Student: The site mixes exposed aromatic rings with charged and polar side chains, spread over strands and loops. How can a helical minibinder cover the rings without stranding polar groups away from water? The target is a DUF3788 family protein from Bacteroidia.

Target sequence: MSKGFFTNKNSKPTDVEIIDIVGKTKDNLELLFRYLTDELRLKGELKFYGINYGWALRFNKSGKSVVSIYPHKDCLTVQIILNKSQTDFALSSGFDSKIVQTIKNTEPIHEGKWVYLTVDERTEISAIKKLVDIRIKIK

Starting binder, 71 residues: SLDLEFNYFAHQTAELEDRGASPAEAARLLAEFERFLREYGSQIEPRVLELNSRFVRSEIRRVLAKLRAAQ

Modelled complex:
Amino acid sequence: MSKGFFTNKNSKPTDVEIIDIVGKTKDNLELLFRYLTDELRLKGELKFYGINYGWALRFNKSGKSVVSIYPHKDCLTVQIILNKSQTDFALSSGFDSKIVQTIKNTEPIHEGKWVYLTVDERTEISAIKKLVDIRIKIK
Amino acid sequence: SLDLEFNYFAHQTAELEDRGASPAEAARLLAEFERFLREYGSQIEPRVLELNSRFVRSEIRRVLAKLRAAQ
């Protein structure tokens, strides 16, 4: 199963299509989007990452990926890359067991763990914001 | 998994484009990708290999050309 719903390279989704697909998760998507754009001053851009992933809202800082958000049916797949120091910090930060287990079970590639988290309407979005903060602030 | 390597190369390509990297950096990324395919390609399901290698190669080449034109 692909990480995102929109898997056609030639069909970039519109804002309306994204909102329609994420359904009940749209409020959490908006909260996360506002945090990234308004608080962190990051630029978002839709990028296609291949047929197994699809179109994602990509946010970067100084040319480095901070977070990628793949819209899916009634949820998001949120991808954050954590290096060793960022991983260690996250694991000592008191995240709930589902997030901790996901980080621990992720095998690192190249320079870090490529962590994929499912976010839905019940997800405490402050946890996602905190992971983004770790990605940006920890060396 | 080897599938995640295609995503890695796609992300690296996007990062080179975002920061306006040198053409030499993009050329090195292409060489790394071709080496990955030579070393690990036989371990990847053929349809997955064909579709993802075509996509990733095309993206690196596009970015390389863009960076060269900006010199």

Tutor: These binders exist only on a computer, so every structure and binding effect is a prediction. Binder helix 1 runs from the target's Y53, H110 and W114 to its K47, R58 and N60, while helix 3 meets the target's stretch from F48 to I51. Each round swaps binder residues in the parent, the best design so far, and is judged against it.

Student: How would you characterise the effect of L4W?

Tutor: Unfavourable: predicted binding suffers. The helix 1 leucine nestles against the target's I109, W114 and Y116. Tryptophan keeps I109 and Y116 but loses W114, perhaps because its ring is too bulky to settle there.

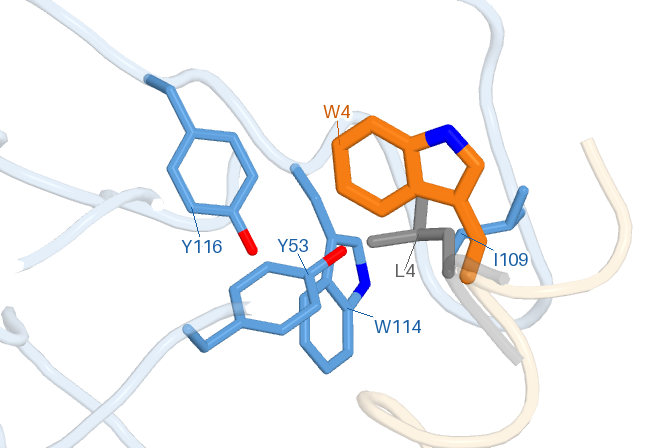
L4W beside target Y53, I109, W114 and Y116, with the old side chain gray, the new one orange and the target's residues blue. Here and below, any dashes link polar atoms that lie close in one sampled model; the text counts only contacts that most of the models share.

Student: Is predicted binding stronger or weaker with R19K?

Tutor: Neither; it is predicted to be about equal. Both positive side chains only graze the target's G63 from helix 1, so little seems to be at stake. R19 stays.

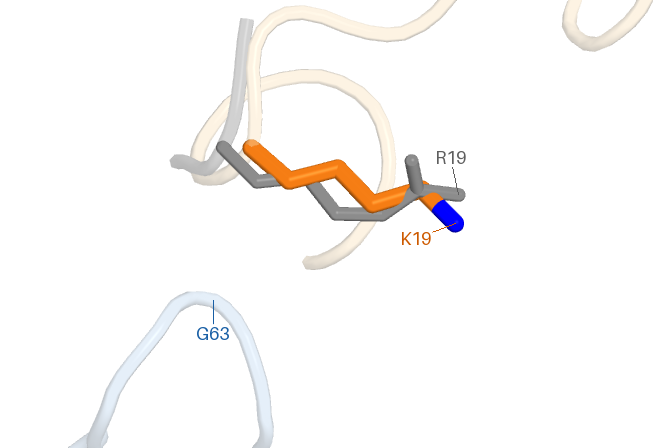
R19K near target G63.

Student: Should Y8K+D18E count as a gain of binding?

Tutor: No, it is predicted to lose binding. In helix 1, lysine keeps tyrosine's contact with target W114 but trades H110 for I109. The longer acid at 18 still hydrogen-bonds to target N60 but loses the salt bridge to R58. Either swap could be responsible.

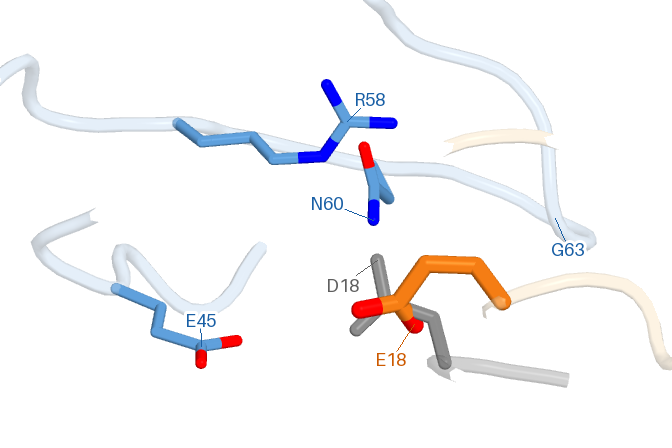
D18E with target E45, R58, N60 and G63.

Student: What's V48E+N52Q likely to do?

Tutor: It is predicted to enhance binding, and this becomes the parent. In helix 3, valine only brushes the target's N52, whereas glutamate can accept a hydrogen bond from that amide, and does. The binder's own residue 52 remains marginal. Binder D3 also gains a hydrogen bond to target Y53, and E15 to the target's S65. This round alone cannot divide the credit.

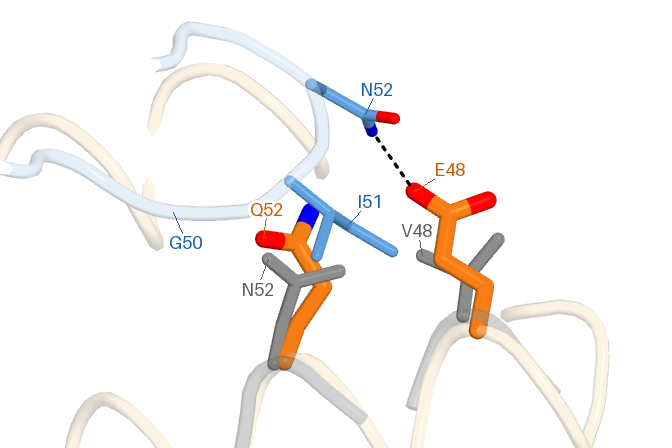
V48E+N52Q beside target G50, I51 and N52.

Student: How does D3P+R62Y affect binding?

Tutor: Unfavourably, in the prediction. Proline, near the start of helix 1, cannot make aspartate's hydrogen bonds to target N52 and Y53. Tyrosine in helix 3 removes a positive charge near target K47 but finds no lasting contact. The lost bonds may outweigh that relief, though neither swap is isolated.

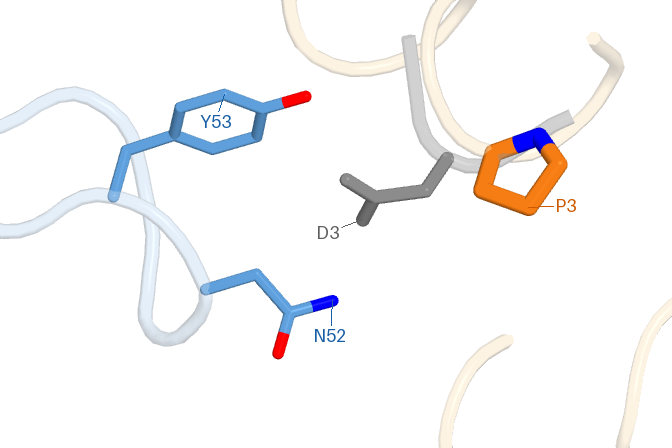
D3P beside target N52 and Y53.

Student: Stronger or weaker with A14E?

Tutor: Weaker, as modelled. The helix 1 alanine rests against target R58. Glutamate instead reaches Y49 and forms a salt bridge with K47, while binder E17 loses its own bridge to that lysine and E15 loses a bond to target S65. The new acid seems to displace existing interactions.

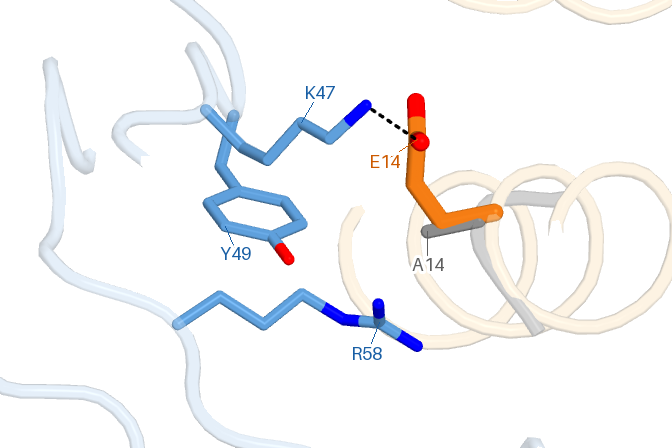
A14E among target K47, Y49 and R58.

Student: Does Y8E+F55H gain binding?

Tutor: No, the predicted loss is large. In the parent, Y8 lies against target H110 and W114, and F55, in helix 3, against K9, F48, Y49 and G50. Making both more polar plausibly weakens two anchors at once, but the variant cannot be placed reliably, so its contacts are unknown.

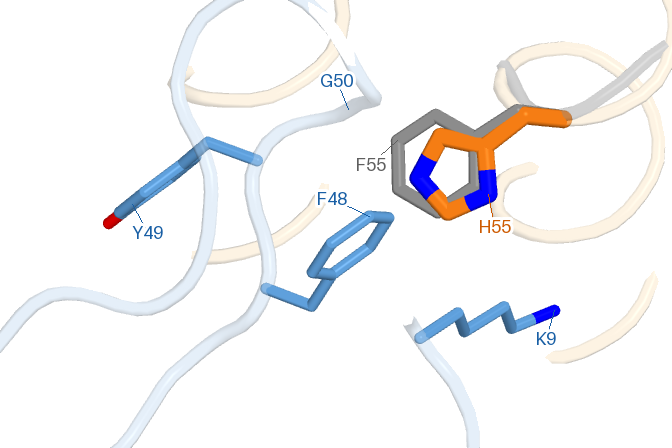
F55H, with the variant laid onto the parent's pose, near target K9, F48, Y49 and G50.

Student: What would you expect from Q52N?

Tutor: Next to nothing, by prediction. Restoring asparagine in helix 3 leaves only glancing contact with target I51 and N52. That points to V48E as the useful half of the earlier pair. The parent keeps Q52.

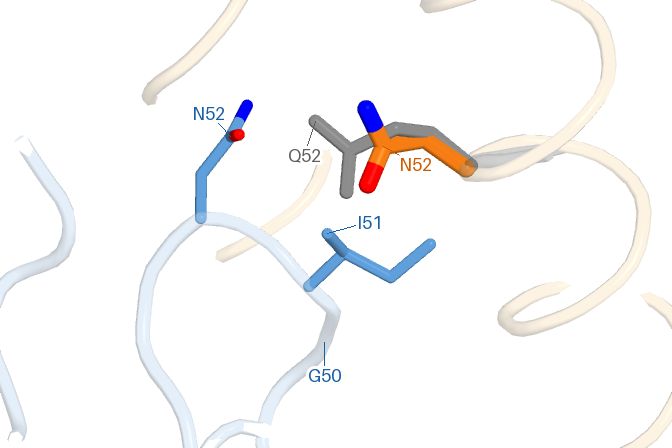
Q52N near target G50, I51 and N52.

Student: How would you describe the effect of L4E?

Tutor: Neutral: computed binding is about unaltered. Glutamate keeps target I109 but gives up W114 and Y116, while binder N7 and H11 gain hydrogen bonds to target Q79, which may compensate. L4 stays, though this position apparently accepts a charge more readily than tryptophan's bulk.

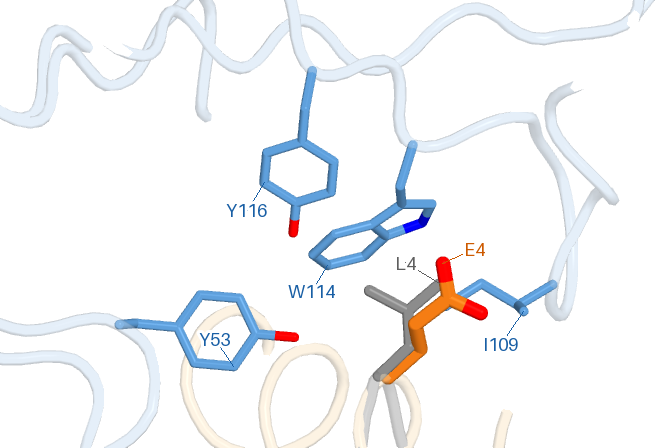
L4E with target Y53, I109, W114 and Y116.

Student: Which word fits E5Y+A14N, stronger or weaker?

Tutor: Weaker, by prediction. In helix 1, tyrosine exchanges glutamate's hydrogen bond to target H110 for contact with I109. Asparagine at 14 still touches target R58, reaches K47 and bonds to Y49, but binder H11 loses its contact with Y49. Crowding at 14 would fit A14E too, although the lost H110 bond could matter as much.

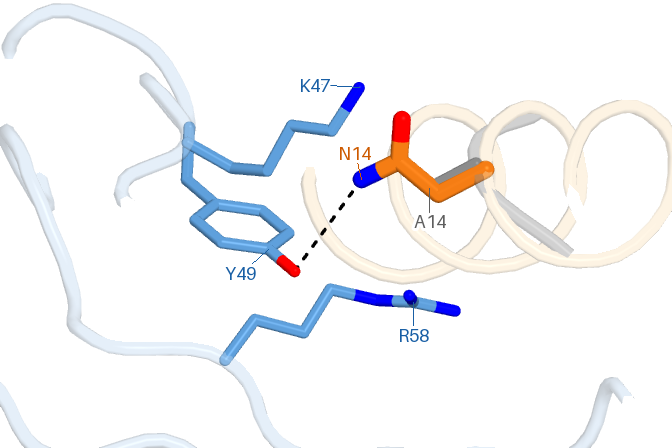
A14N among target K47, Y49 and R58.

Student: Is L51I a gain-of-binding variant?

Tutor: No, it is predicted to be neutral. The helix 3 leucine leans on the target's I51, and isoleucine hardly reaches it. That hydrophobic contact seems to contribute little, and L51 stays.

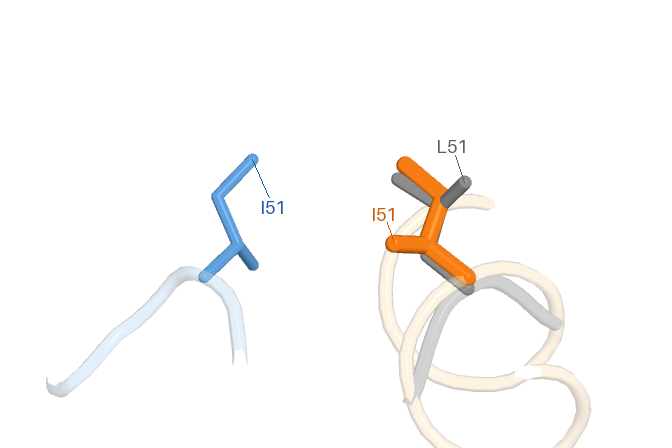
L51I beside target I51.

Student: What's N7F+A10M likely to do?

Tutor: It is expected to diminish binding. In helix 1, phenylalanine keeps asparagine's contacts with target Y53 and W114, adds Y49 and Q79, and drops the hydrogen bond to Y116. Methionine presses on Y49, which alanine only skims. Meanwhile binder L4 leaves target Y116 and H11 leaves Y49, so the added bulk may push neighbours aside.

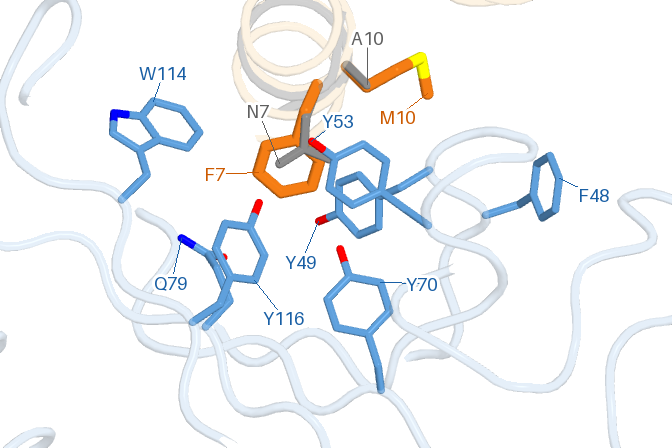
N7F+A10M with target F48, Y49, Y53, Y70, Q79, W114 and Y116.

Student: And the effect of N7V?

Tutor: Favourable: modelled binding improves, and this becomes the parent. Valine gives up the bond to target Y116 and the contact with W114, sitting against Y49 and Y53, while binder H11 gains a hydrogen bond to target S65. A compact nonpolar group probably suits these rings better than an amide, which is costly to strip of water.

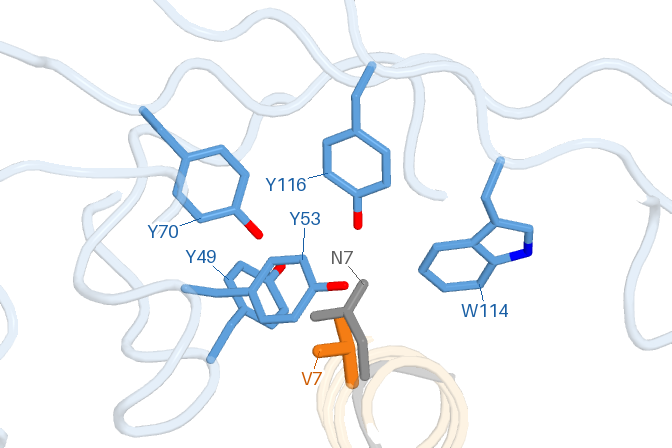
N7V among target Y49, Y53, Y70, W114 and Y116.

Student: Does E15D make modelled binding stronger or weaker?

Tutor: Stronger in the prediction, so it is carried forward. The helix 1 glutamate touches target K64 and bonds to S65. Aspartate keeps the bond to the S65 backbone, lies against G63 and gains a salt bridge with R58. Binder H11 loses its S65 bond and V7 its Y49 contact, but the shorter side chain seems to place the same charge more usefully.

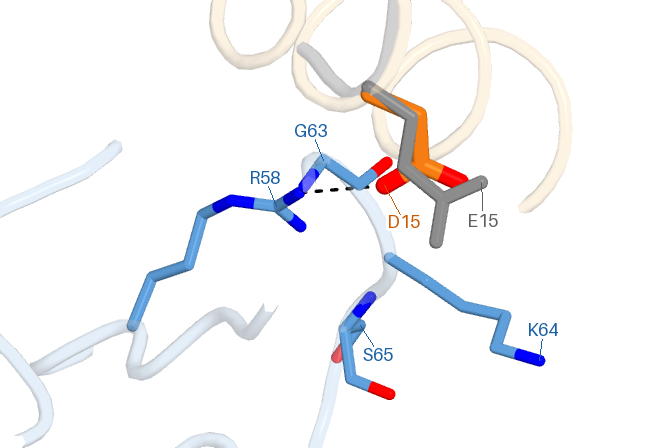
E15D with target R58, G63, K64 and S65.

Student: Should D3W be considered a gain?

Tutor: No, it is expected to lose binding. Tryptophan still touches target N52, but the hydrogen bonds to N52 and Y53 disappear. This single swap suggests that the start of helix 1 needs those polar links more than extra surface.

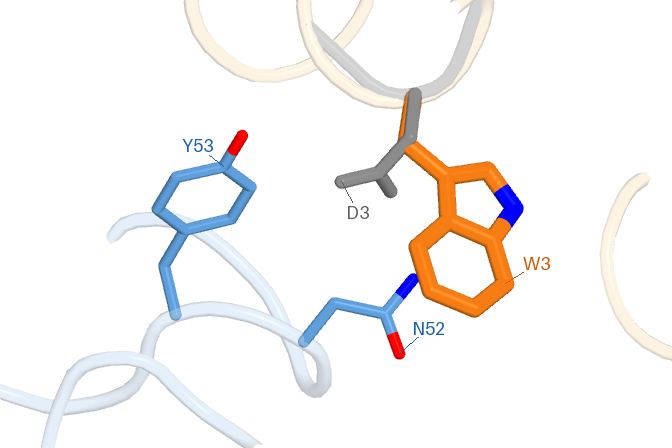
D3W beside target N52 and Y53.

Student: What's the likely result of H11F+F55Y?

Tutor: Binding is predicted to be far weaker. In helix 1, phenylalanine keeps histidine's contacts with target Y49 and W114 and adds S65, Q79 and I81. Tyrosine at 55 bonds to the target's F48 backbone but loses K9, Y49 and G50. Its hydroxyl may pull the ring out of place, or F11 may sit poorly beside polar groups. Both pairs that alter F55 fare much worse, but neither isolates it.

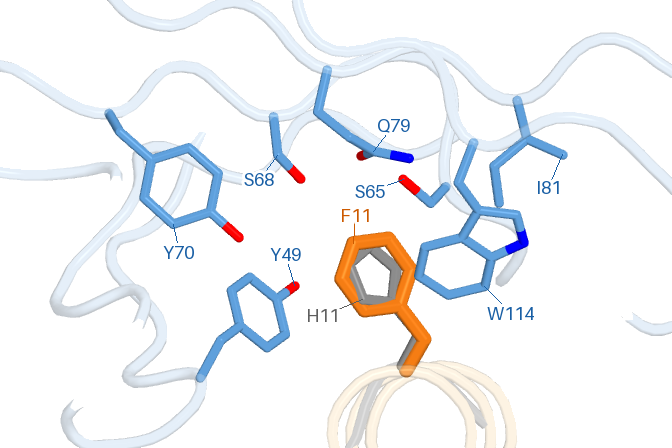
H11F among target Y49, S65, S68, Y70, Q79, I81 and W114.

Student: Can you characterise Y8K on its own?

Tutor: Unfavourable: computed binding suffers. Lysine touches target W114 but not H110. Binder E5 also loses its hold on H110, and L4 on Y116, so the tyrosine ring appears to steady this part of helix 1. That could account for some of the earlier Y8K+D18E loss.

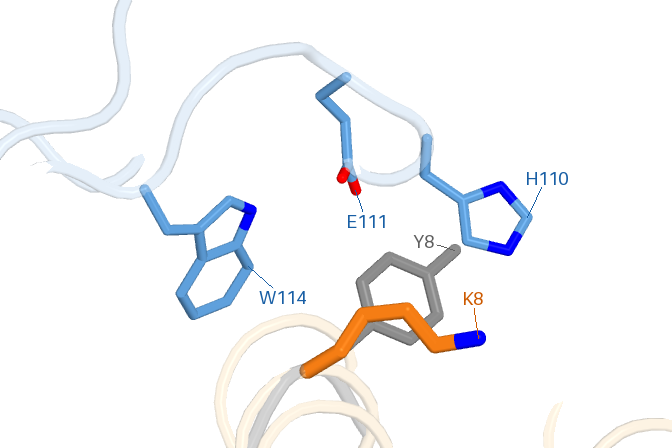
Y8K near target H110, E111 and W114.

Student: Stronger or weaker with D3Y+Y8A?

Tutor: Predicted weaker. Tyrosine at 3 scarcely meets target N52 and Y53, losing the hydrogen bonds, and alanine at 8 keeps W114 but not H110. Both echo the single swaps at these positions, though their shares are unknown.

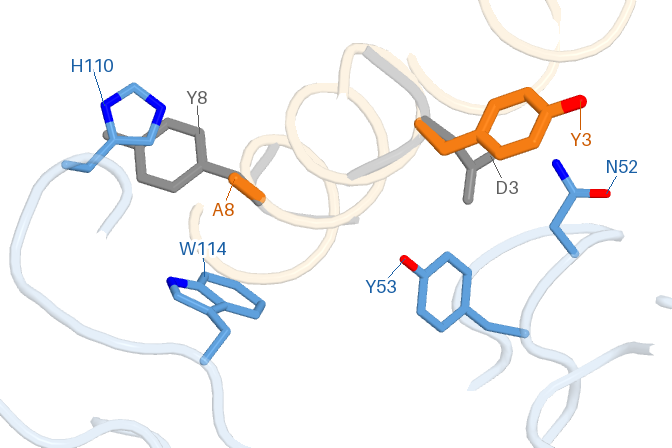
D3Y+Y8A with target N52, Y53, H110 and W114.

Student: Which design comes out best overall?

Tutor: The one carrying N7V+E15D+V48E+N52Q. Its predicted binding is far better than the starting design's, and its interface is modelled with confidence. In this complex, binder V7 lies against target Y53 and W114.

Final binder: SLDLEFVYFAHQTADLEDRGASPAEAARLLAEFERFLREYGSQIEPRELELQSRFVRSEIRRVLAKLRAAQ

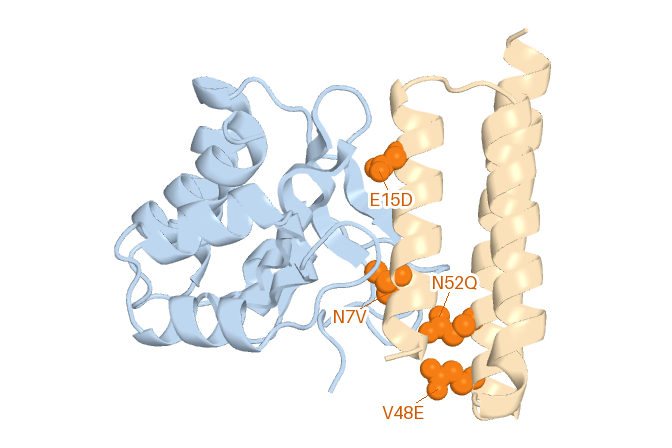
The whole final complex, with the target pale blue, the binder pale orange and the side chains that differ from the start as orange spheres.

Student: So what does this target want from a binder?

Tutor: The predictions favour a close fit to its rings, flanked by well-placed acids. On the binder, that means a compact nonpolar V7 against target Y53, and an aromatic Y8 across H110 and W114. They also favour keeping H11 by target Y49 and W114, F55 against the F48 to G50 stretch, and a small A14 by R58, although H11 and F55 are only changed in pairs.

Among the acids, the predictions favour binder D3 bonding to target N52 and Y53, E48 to N52, and a short D15 reaching R58 and the S65 backbone. The best design also retains E5 at target H110, E17 at K47 and D18 at R58 and N60. Binder positions 19, 51 and 52 tolerate the conservative swaps tried.

The predictions argue against tryptophan at 3 or 4, removing the ring at 8, and an acid at 14 that competes for target K47. An added contact seems to help only if it is worth more than those it displaces.